# Editing a nanobody against a zinc transporter substrate-binding protein

Target, a zinc ABC transporter substrate-binding protein from Bacteroidota (possibly one domain of it): MKLLINQSKPWAIVLGLLVLISACGGEKTSEELQEAFQLHEEALKIRQQAEEKVGELVAITDSVFIQTHQADLEALQESLHEWDEQLVEVPGFEEEHDHNHEGHDHHDHNAAPELSPKEHLDIQQHLLAEIKTIAERARQIQP

Starting binder, a 112-residue nanobody: EVQLVESGGGLVQAGGSLRLSCVASGIISRAGWMAWYRQPPGNERDWVATIIAGLTFYADSVKGRFTVSRDNAKNTLYLQMNSLEPEDTATYYCWDYKRDIWGQGTLVTVSS

The predicted pose of the binder on its target:
């Protein structure tokens, strides 16, 4: 009997995948916090880009530009400041503290017991969406 | 010199309601993370509720009964407590995440 050479076993591969998936059960919770951390890092990158753009715009000395956009630039600067006040560290990623020099207290991890991994993800999704909006507003101001 | 001052505590019958206030002196972010904690007599301080960026989160023991809110014009954080139970008896503290500052607390006693 020629075994259909290709019957060497899509279902064996599937069983192998099922075993791997089952072994990953404990990492599901870690995966939500890891995703939250990745969103946090993306938001910080966009925040940096928005800061650079606003800095370029604020440096413009043309009097018509200043008169036209001063209120919008002041609102953008306030929005960035308020965004910074919302920043929340993701539990288990202590290297963030070293990069930001924020007033991390000894209770950064106290919030983790009160907030689930899903709630941390929701916060970071909100922060990412907000900084994208701020960055778009900055990009719409043309020299 | 930012300070937090809680008020609105007192004695209330089970099933009653209270609204706590936390007034901030100085400049506190309107969008920042603030929370309510409580310390039952002889016990450790427990988390109650959090407000950050307009999102609100609650401990399971208070969901549906307590509501946290903020009035930025008054620099005031509120905790509306409804359907109070004797187990809600505690000193309630507000907390500001960014500055890591606490108020001095306001006592809530719920009698059966």
């Amino acid at each position: 009997m020629k075994l259909l050479i290709n019957q060497s076993k899509p279902w064996a591969i599937v069983l192998g995948l099922l075993v791997l998936i089952s072994a990953c059960g404990g990492e599901k919770t870690s995966e939500e916090l890891q995703e939250a951390f990745q969103l946090h890092e993306e938001a910080l990158k966009i925040r940096q880009q928005a800061e650079e753009k606003v800095g370029e715009l604020v440096a413009i000395t043309d009097s018509v530009f200043i008169q036209t956009h001063q209120a919008d630039l002041e609102a953008l600067q306030e929005s960035l400041h308020e965004w910074d006040e919302q920043l929340v560290e993701v539990p288990g990623f202590e290297e963030e503290h070293d990069h930001n020099h924020e007033g991390h207290d000894h209770h950064d991890h106290n919030a983790a017991p009160e907030l689930s991994p899903k709630e941390h993800l929701d916060i970071q999704q909100h922060l990412l969406a907000e900084i994208k909006t701020i960055a778009e507003r900055a990009r719409q101001i043309q020299p | 010199e930012v300070q937090l001052v809680e008020s609105g505590g007192g004695l209330v019958q089970a099933g009653g309601s209270l609204r706590l206030s936390c007034v901030a002196s100085g400049i506190i972010s309107r969008a920042g993370w603030m929370a309510w904690y409580r310390q039952p007599p002889g016990n450790e301080r427990d988390w109650v509720a959090t407000i950050i960026a307009g999102l609100t989160f609650y401990a399971d023991s208070v969901k549906g009964r307590f509501t946290v809110s903020r009035d930025n014009a008054k620099n005031t954080l509120y905790l509306q407590m409804n359907s109070l139970e004797p187990e809600d008896t505690a000193t309630y503290y507000c907390w500001d995440y960014k500055r890591d500052i606490w108020g001095q607390g306001t006592l809530v006693t719920v009698s059966s």

The starting site spans two helical stretches of the target, one bearing Glu85 and Gln86 and the other Glu119, Ile123 and His126, along with loop residues Val88, Glu114 and Leu115. All structures and binding outcomes here are computed, not measured.

Numbering runs sequentially along each chain, with no antibody scheme applied. Each design is compared with its parent, the best design so far, and only improvements are carried forward.

## 1. S29T

Binder Ser29, in CDR1, rests against target Glu85. Computationally, the binder carrying S29T binds comparably to the parent. Threonine only grazes Glu85, so its extra methyl group appears to add nothing.

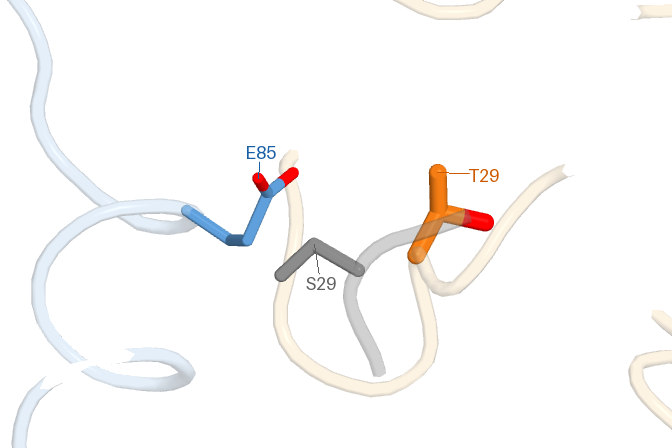
S29T near target Glu85, with the parent overlaid on the new pose (old side chain gray, new orange, target residues blue). Each close-up shows one of several predicted models, with close polar atoms joined by dashes; the description keeps to bonds found in a majority of the models.

## 2. L55S

Binder Leu55, in CDR2, lies against target Ile123 and His126. Think of L55S as a predicted downgrade to binding. The design has no reliable pose from which to read contacts, but a small polar serine probably cannot cover this helix face as leucine does.

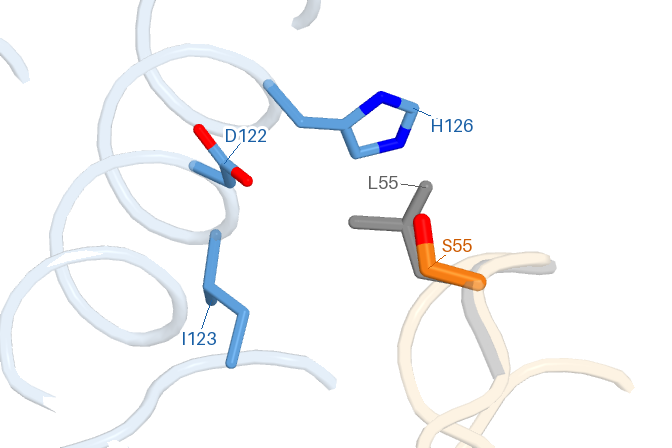
L55S overlaid on the parent's pose, with target Asp122, Ile123 and His126.

## 3. F57E

Binder Phe57, also in CDR2, covers target Leu115, Glu119 and Ile123. When F57E is applied, contact with the target is predicted to weaken. The binder cannot be placed with confidence. A carboxylate plausibly suits neither the two hydrophobic residues nor the like charge of Glu119.

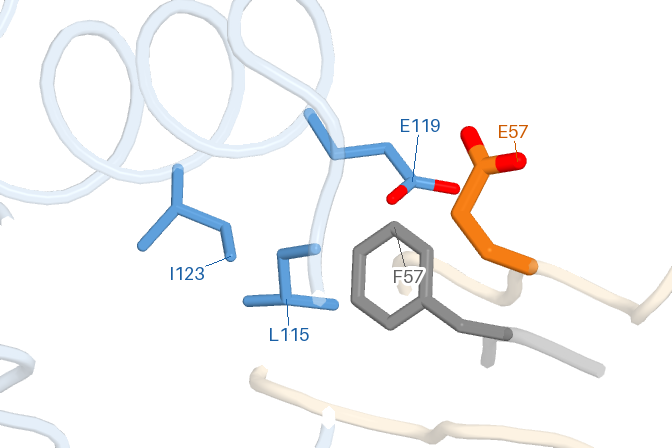
F57E with target Leu115, Glu119 and Ile123.

## 4. F57H

F57H puts a smaller, polar ring where binder Phe57 meets the same three target residues. In the prediction, this design binds less favorably than the parent. Histidine touches and hydrogen-bonds to target Glu119 but gives up Leu115 and Ile123, suggesting that hydrophobic coverage is worth more here than a polar bond.

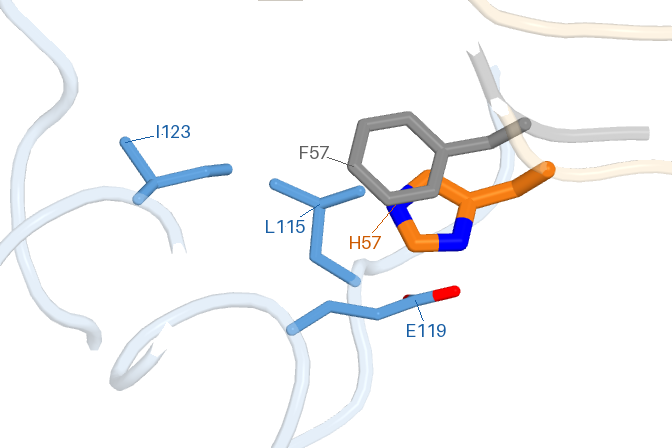
F57H with target Leu115, Glu119 and Ile123.

## 5. W33V

Binder Trp33, in CDR1, contacts target Val88 and Leu115. W33V is a predicted upgrade to binding, and this design becomes the parent. The pose shifts, seating valine against target Gln86 and Val88. Binder Tyr97 now meets target Val88 and Pro113 and hydrogen-bonds to the Glu89 backbone. Removing the bulky indole may let CDR3 reach the target's loops.

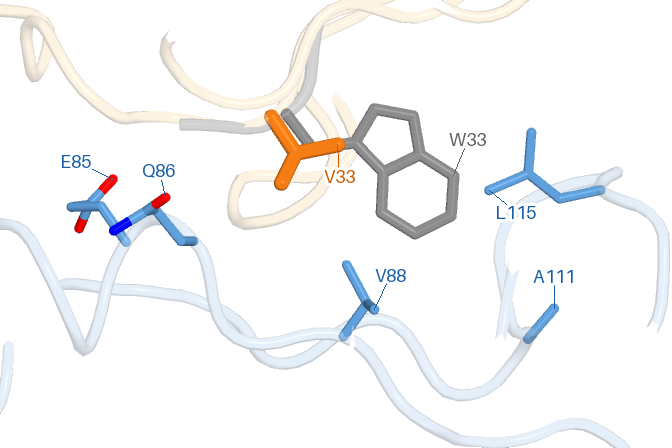
W33V with target Glu85, Gln86, Val88, Ala111 and Leu115.

## 6. Y97K

Binder Tyr97, in CDR3, touches target Val88, Pro113 and the Glu89 backbone. With Y97K, binding is expected to weaken sharply. Lysine merely brushes target Leu87, and in the shifted pose binder Val33 leaves target Val88. Binder Trp47 gains target Pro113 and binder Lys98 forms a salt bridge with target Glu85, but these apparently cannot replace the ring's packing.

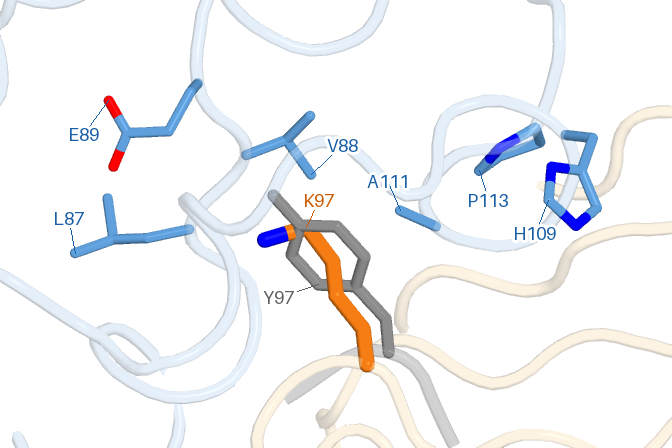
Y97K with target Leu87, Val88, Glu89 and Pro113.

## 7. A53D

Binder Ala53, in CDR2, sits against target Gln86. Computationally, the binder carrying A53D binds about as well as the parent. In a shifted pose, aspartate keeps that contact and hydrogen-bonds to target His126, but lies near target Glu130. The new bond and the charge repulsion may cancel.

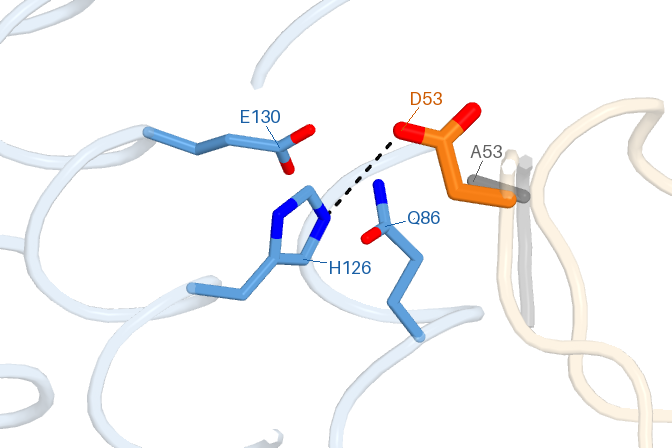
A53D with target Gln86, His126 and Glu130.

## 8. S29L

Binder Ser29 still rests on target Glu85. Think of S29L as a neutral edit for predicted binding. The pose shifts and leucine finds no lasting contact, which suggests that the packing on Glu85 contributes little.

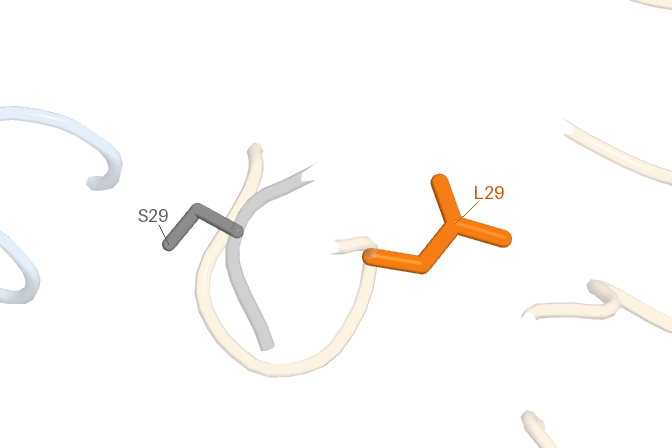
S29L with the parent overlaid on the new pose and no target residue close enough to draw.

## 9. Y97A

Y97A removes the ring through which binder Tyr97 reaches target Val88, Glu89 and Pro113. Contact with the target is expected to weaken. Alanine makes no stable contact, the pose moves, and binder Val33 loses target Val88, although binder Lys98 pairs with target Glu85. Since alanine adds no charge, losing the tyrosine seems costly in itself.

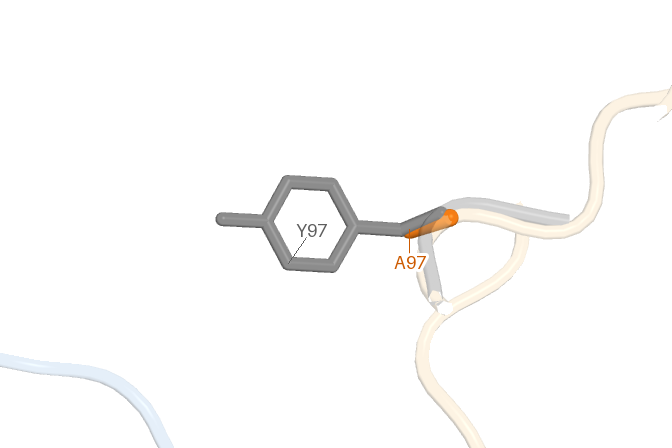
Y97A with the parent overlaid on the new pose and no target residue within drawing range.

## 10. D100L

Binder Asp100, in CDR3, only skims target His109. Computationally, the binder carrying D100L binds far less favorably than the parent. Leucine skims His109 too, so the local contact does not explain the result. The pose shifts, parting binder Val33 from target Val88 and breaking the bond from binder Tyr97 to target Glu89. Aspartate may help hold CDR3 in shape.

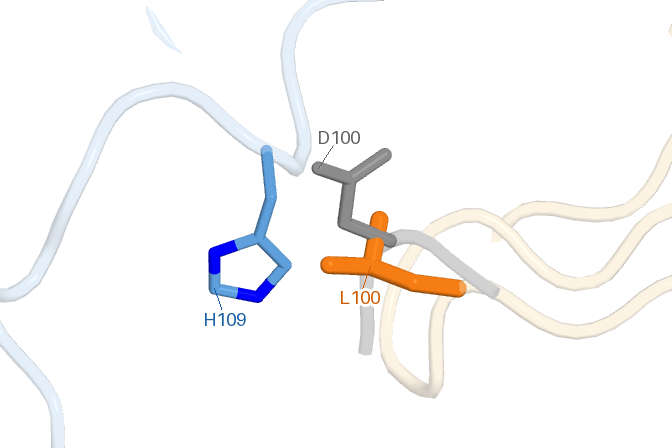
D100L with target His109.

## 11. A53G

A53G deletes the methyl group of binder Ala53, which contacts target Gln86. The edit is a predicted upgrade and joins W33V in the parent. Glycine hardly reaches Gln86, but binder Lys98 now lies against target Leu87 and hydrogen-bonds to its backbone. The benefit seems indirect, with less bulk or a freer backbone perhaps letting the binder settle.

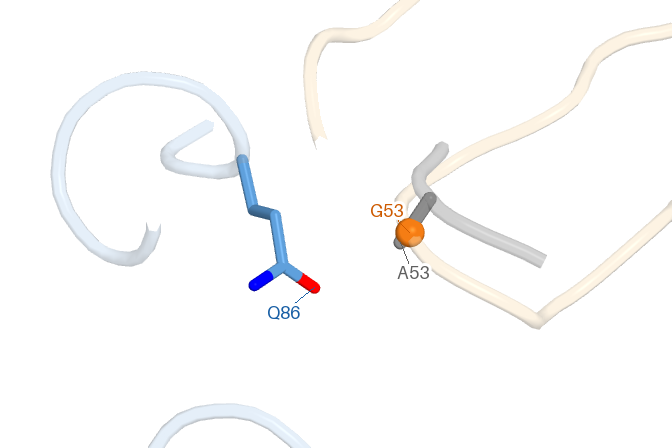
A53G with target Gln86.

## 12. Y97Q

In this parent, binder Tyr97 contacts target Val88 and Pro113 and hydrogen-bonds to the backbones of Glu89 and Ala111. When Y97Q is applied, modelled binding weakens. Glutamine touches only target Asn110. The pose shifts, and binder Val33, Trp47 and Lys98 lose contacts with target Val88, Glu114 and Asp84, respectively. A flexible amide appears to be a poor substitute for the phenol ring.

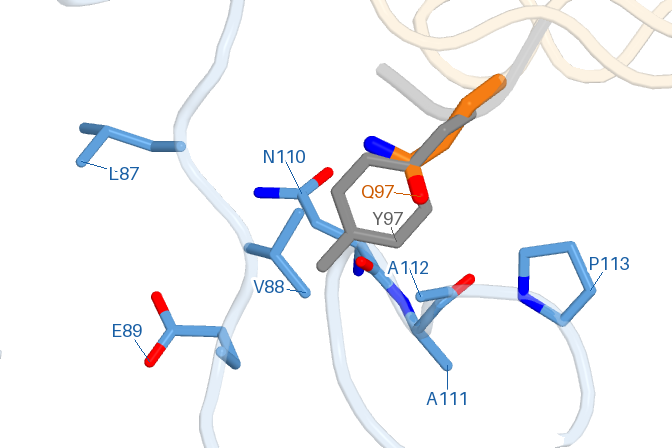
Y97Q with target Leu87 to Glu89 and Asn110 to Pro113.

## 13. A31K

Binder Ala31, in CDR1, touches target Glu82 and Gln86. Computationally, the binder carrying A31K binds more favorably than the parent, and the edit is kept. Lysine retains both contacts and adds a hydrogen bond from its backbone to Glu82. Binder Thr50 gains target Pro113, while binder Tyr97 loses its bond to target Glu89. Positive charge may suit this acidic region, although no salt bridge from the lysine appears.

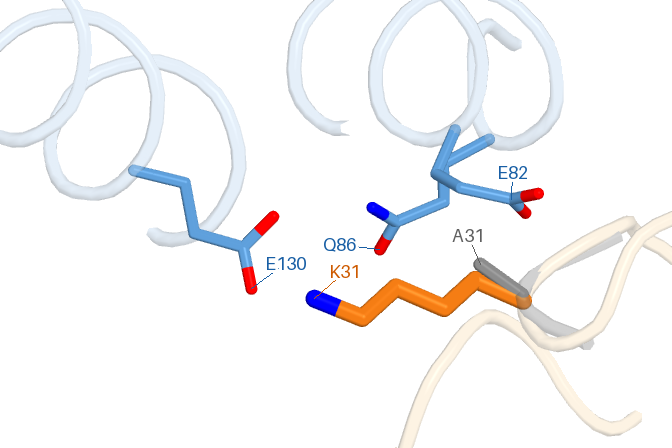
A31K with target Glu82, Gln86 and Glu130.

## 14. G53R

Binder Gly53 makes only glancing contact with target Gln86. Think of G53R as a large downgrade to predicted binding. Arginine lies against Gln86 and forms a salt bridge with target Glu130, and binder Tyr97 regains its bond to target Glu89. However, the backbones of binder Arg30 and Lys31 release target Glu82. Accommodating the long side chain probably disturbs CDR1's fit.

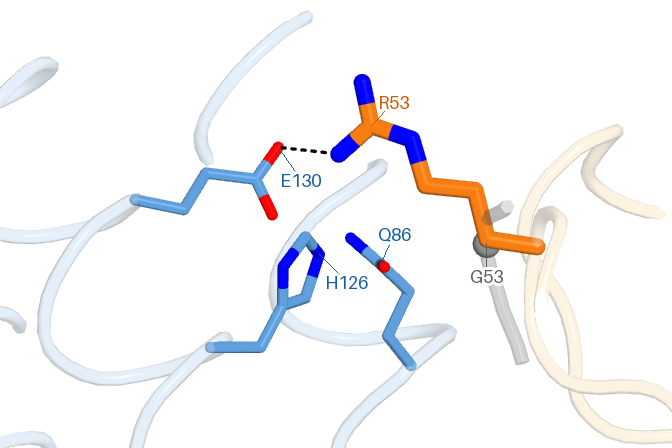
G53R with target Gln86, His126 and Glu130.

## 15. Y97G

Binder Tyr97 now lies across target Val88, Ala111, Ala112 and Pro113. With Y97G, contact with the target is predicted to weaken. Glycine holds none of these, and binder Ser29, Arg30 and Lys31 lose their hydrogen bonds to target Glu82. The ring seems to matter even without its bond to target Glu89.

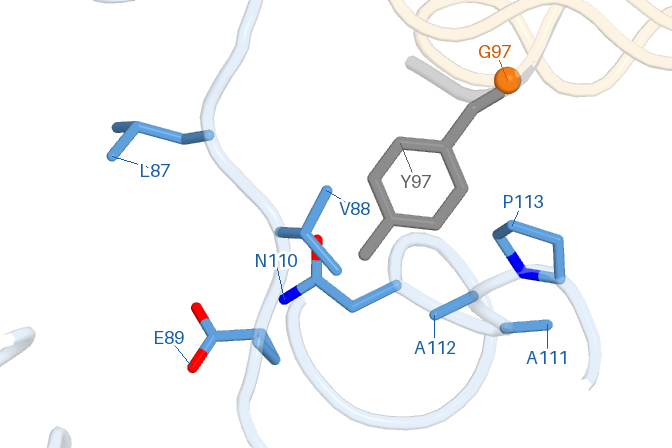
Y97G with target Leu87 to Glu89 and Asn110 to Pro113.

## 16. K98S

Binder Lys98, in CDR3, runs along target Glu85 and Leu87 and bonds to the Leu87 backbone. The binder carrying K98S is computed to bind less favorably than the parent. Serine scarcely reaches Glu85, and the three CDR1 hydrogen bonds to target Glu82 disappear. Binder Arg30 gains a salt bridge to Glu82, and binder Val33 a backbone bond to Glu85, but lysine's reach apparently counts for more.

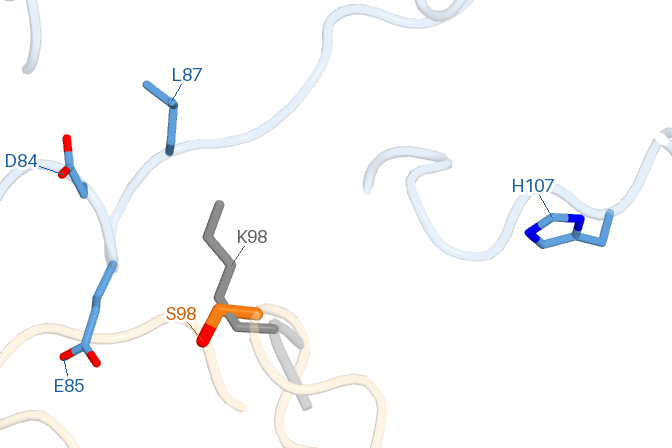
K98S with target Asp84, Glu85, Leu87 and His107.

## 17. G53K

G53K places a long cationic side chain where binder Gly53 grazes target Gln86. It amounts to a large predicted downgrade. Lysine contacts Gln86 and pairs with target Glu130, and binder Tyr97 again bonds to target Glu89. Yet the pose shifts and all three CDR1 bonds to target Glu82 break. As with arginine, the local gain seems to cost a better anchor.

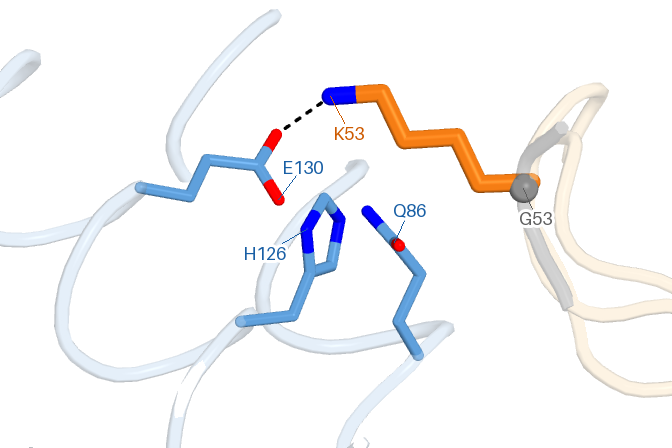
G53K with target Gln86, His126 and Glu130, the parent overlaid on the new pose.

## 18. R30K

Binder Arg30, in CDR1, hydrogen-bonds to target Glu82 through its backbone. When R30K is applied, predicted binding stays about the same. Lysine keeps the bond, as is reasonable for a main-chain contact. Binder Tyr97 gains target Asn110, while binder Thr50 loses target Pro113. The parent is retained.

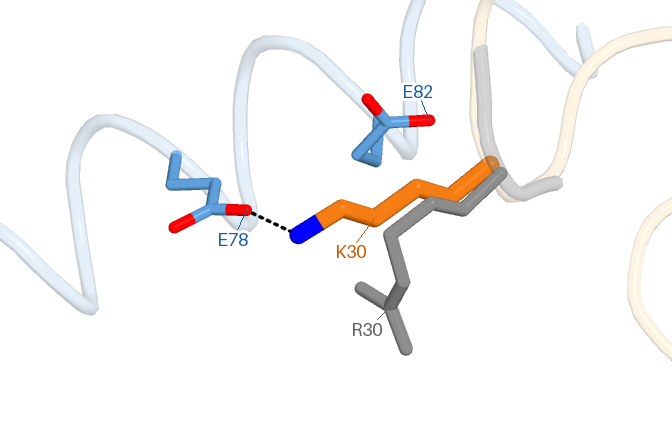
R30K with target Glu78 and Glu82.

## The best design and what the target wants

The best design carries W33V+A53G+A31K: EVQLVESGGGLVQAGGSLRLSCVASGIISRKGVMAWYRQPPGNERDWVATIIGGLTFYADSVKGRFTVSRDNAKNTLYLQMNSLEPEDTATYYCWDYKRDIWGQGTLVTVSS

It is predicted to bind far better than the starting nanobody, and its interface is modelled with confidence.

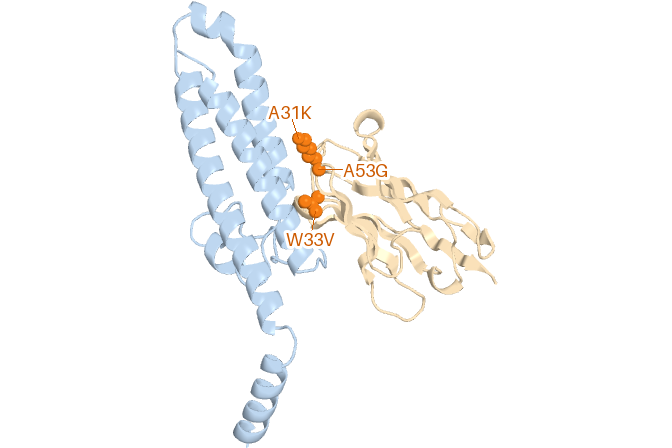
The final complex, with the target pale blue, the binder pale orange and the side chains changed from the start as orange spheres.

The predictions favor two areas of nonpolar packing. Binder Leu55 and Phe57, alongside Ile52, cover the target surface around Ile123, and the polar replacements tried at 55 and 57 all fare worse. Binder Tyr97 spans target Val88 and Ala111 to Pro113, where lysine, glutamine, alanine and glycine all fall short of its aromatic ring.

Along the target's acidic stretch, the predictions favor lysine at binder positions 31 and 98, with CDR1 backbone bonds to target Glu82 and a bond from binder Lys98 to target Leu87. Binder Arg99 pairs with target Glu85, though no edit tests its value. Binder positions 29 and 30 tolerate the substitutions tried.

Smaller residues are favored at binder positions 33 (valine) and 53 (glycine). Aspartate at 53 only matches alanine, and the predictions argue strongly against long basic side chains there, despite their salt bridge to target Glu130. They also argue against replacing binder Asp100 with leucine, even though that position hardly touches the target.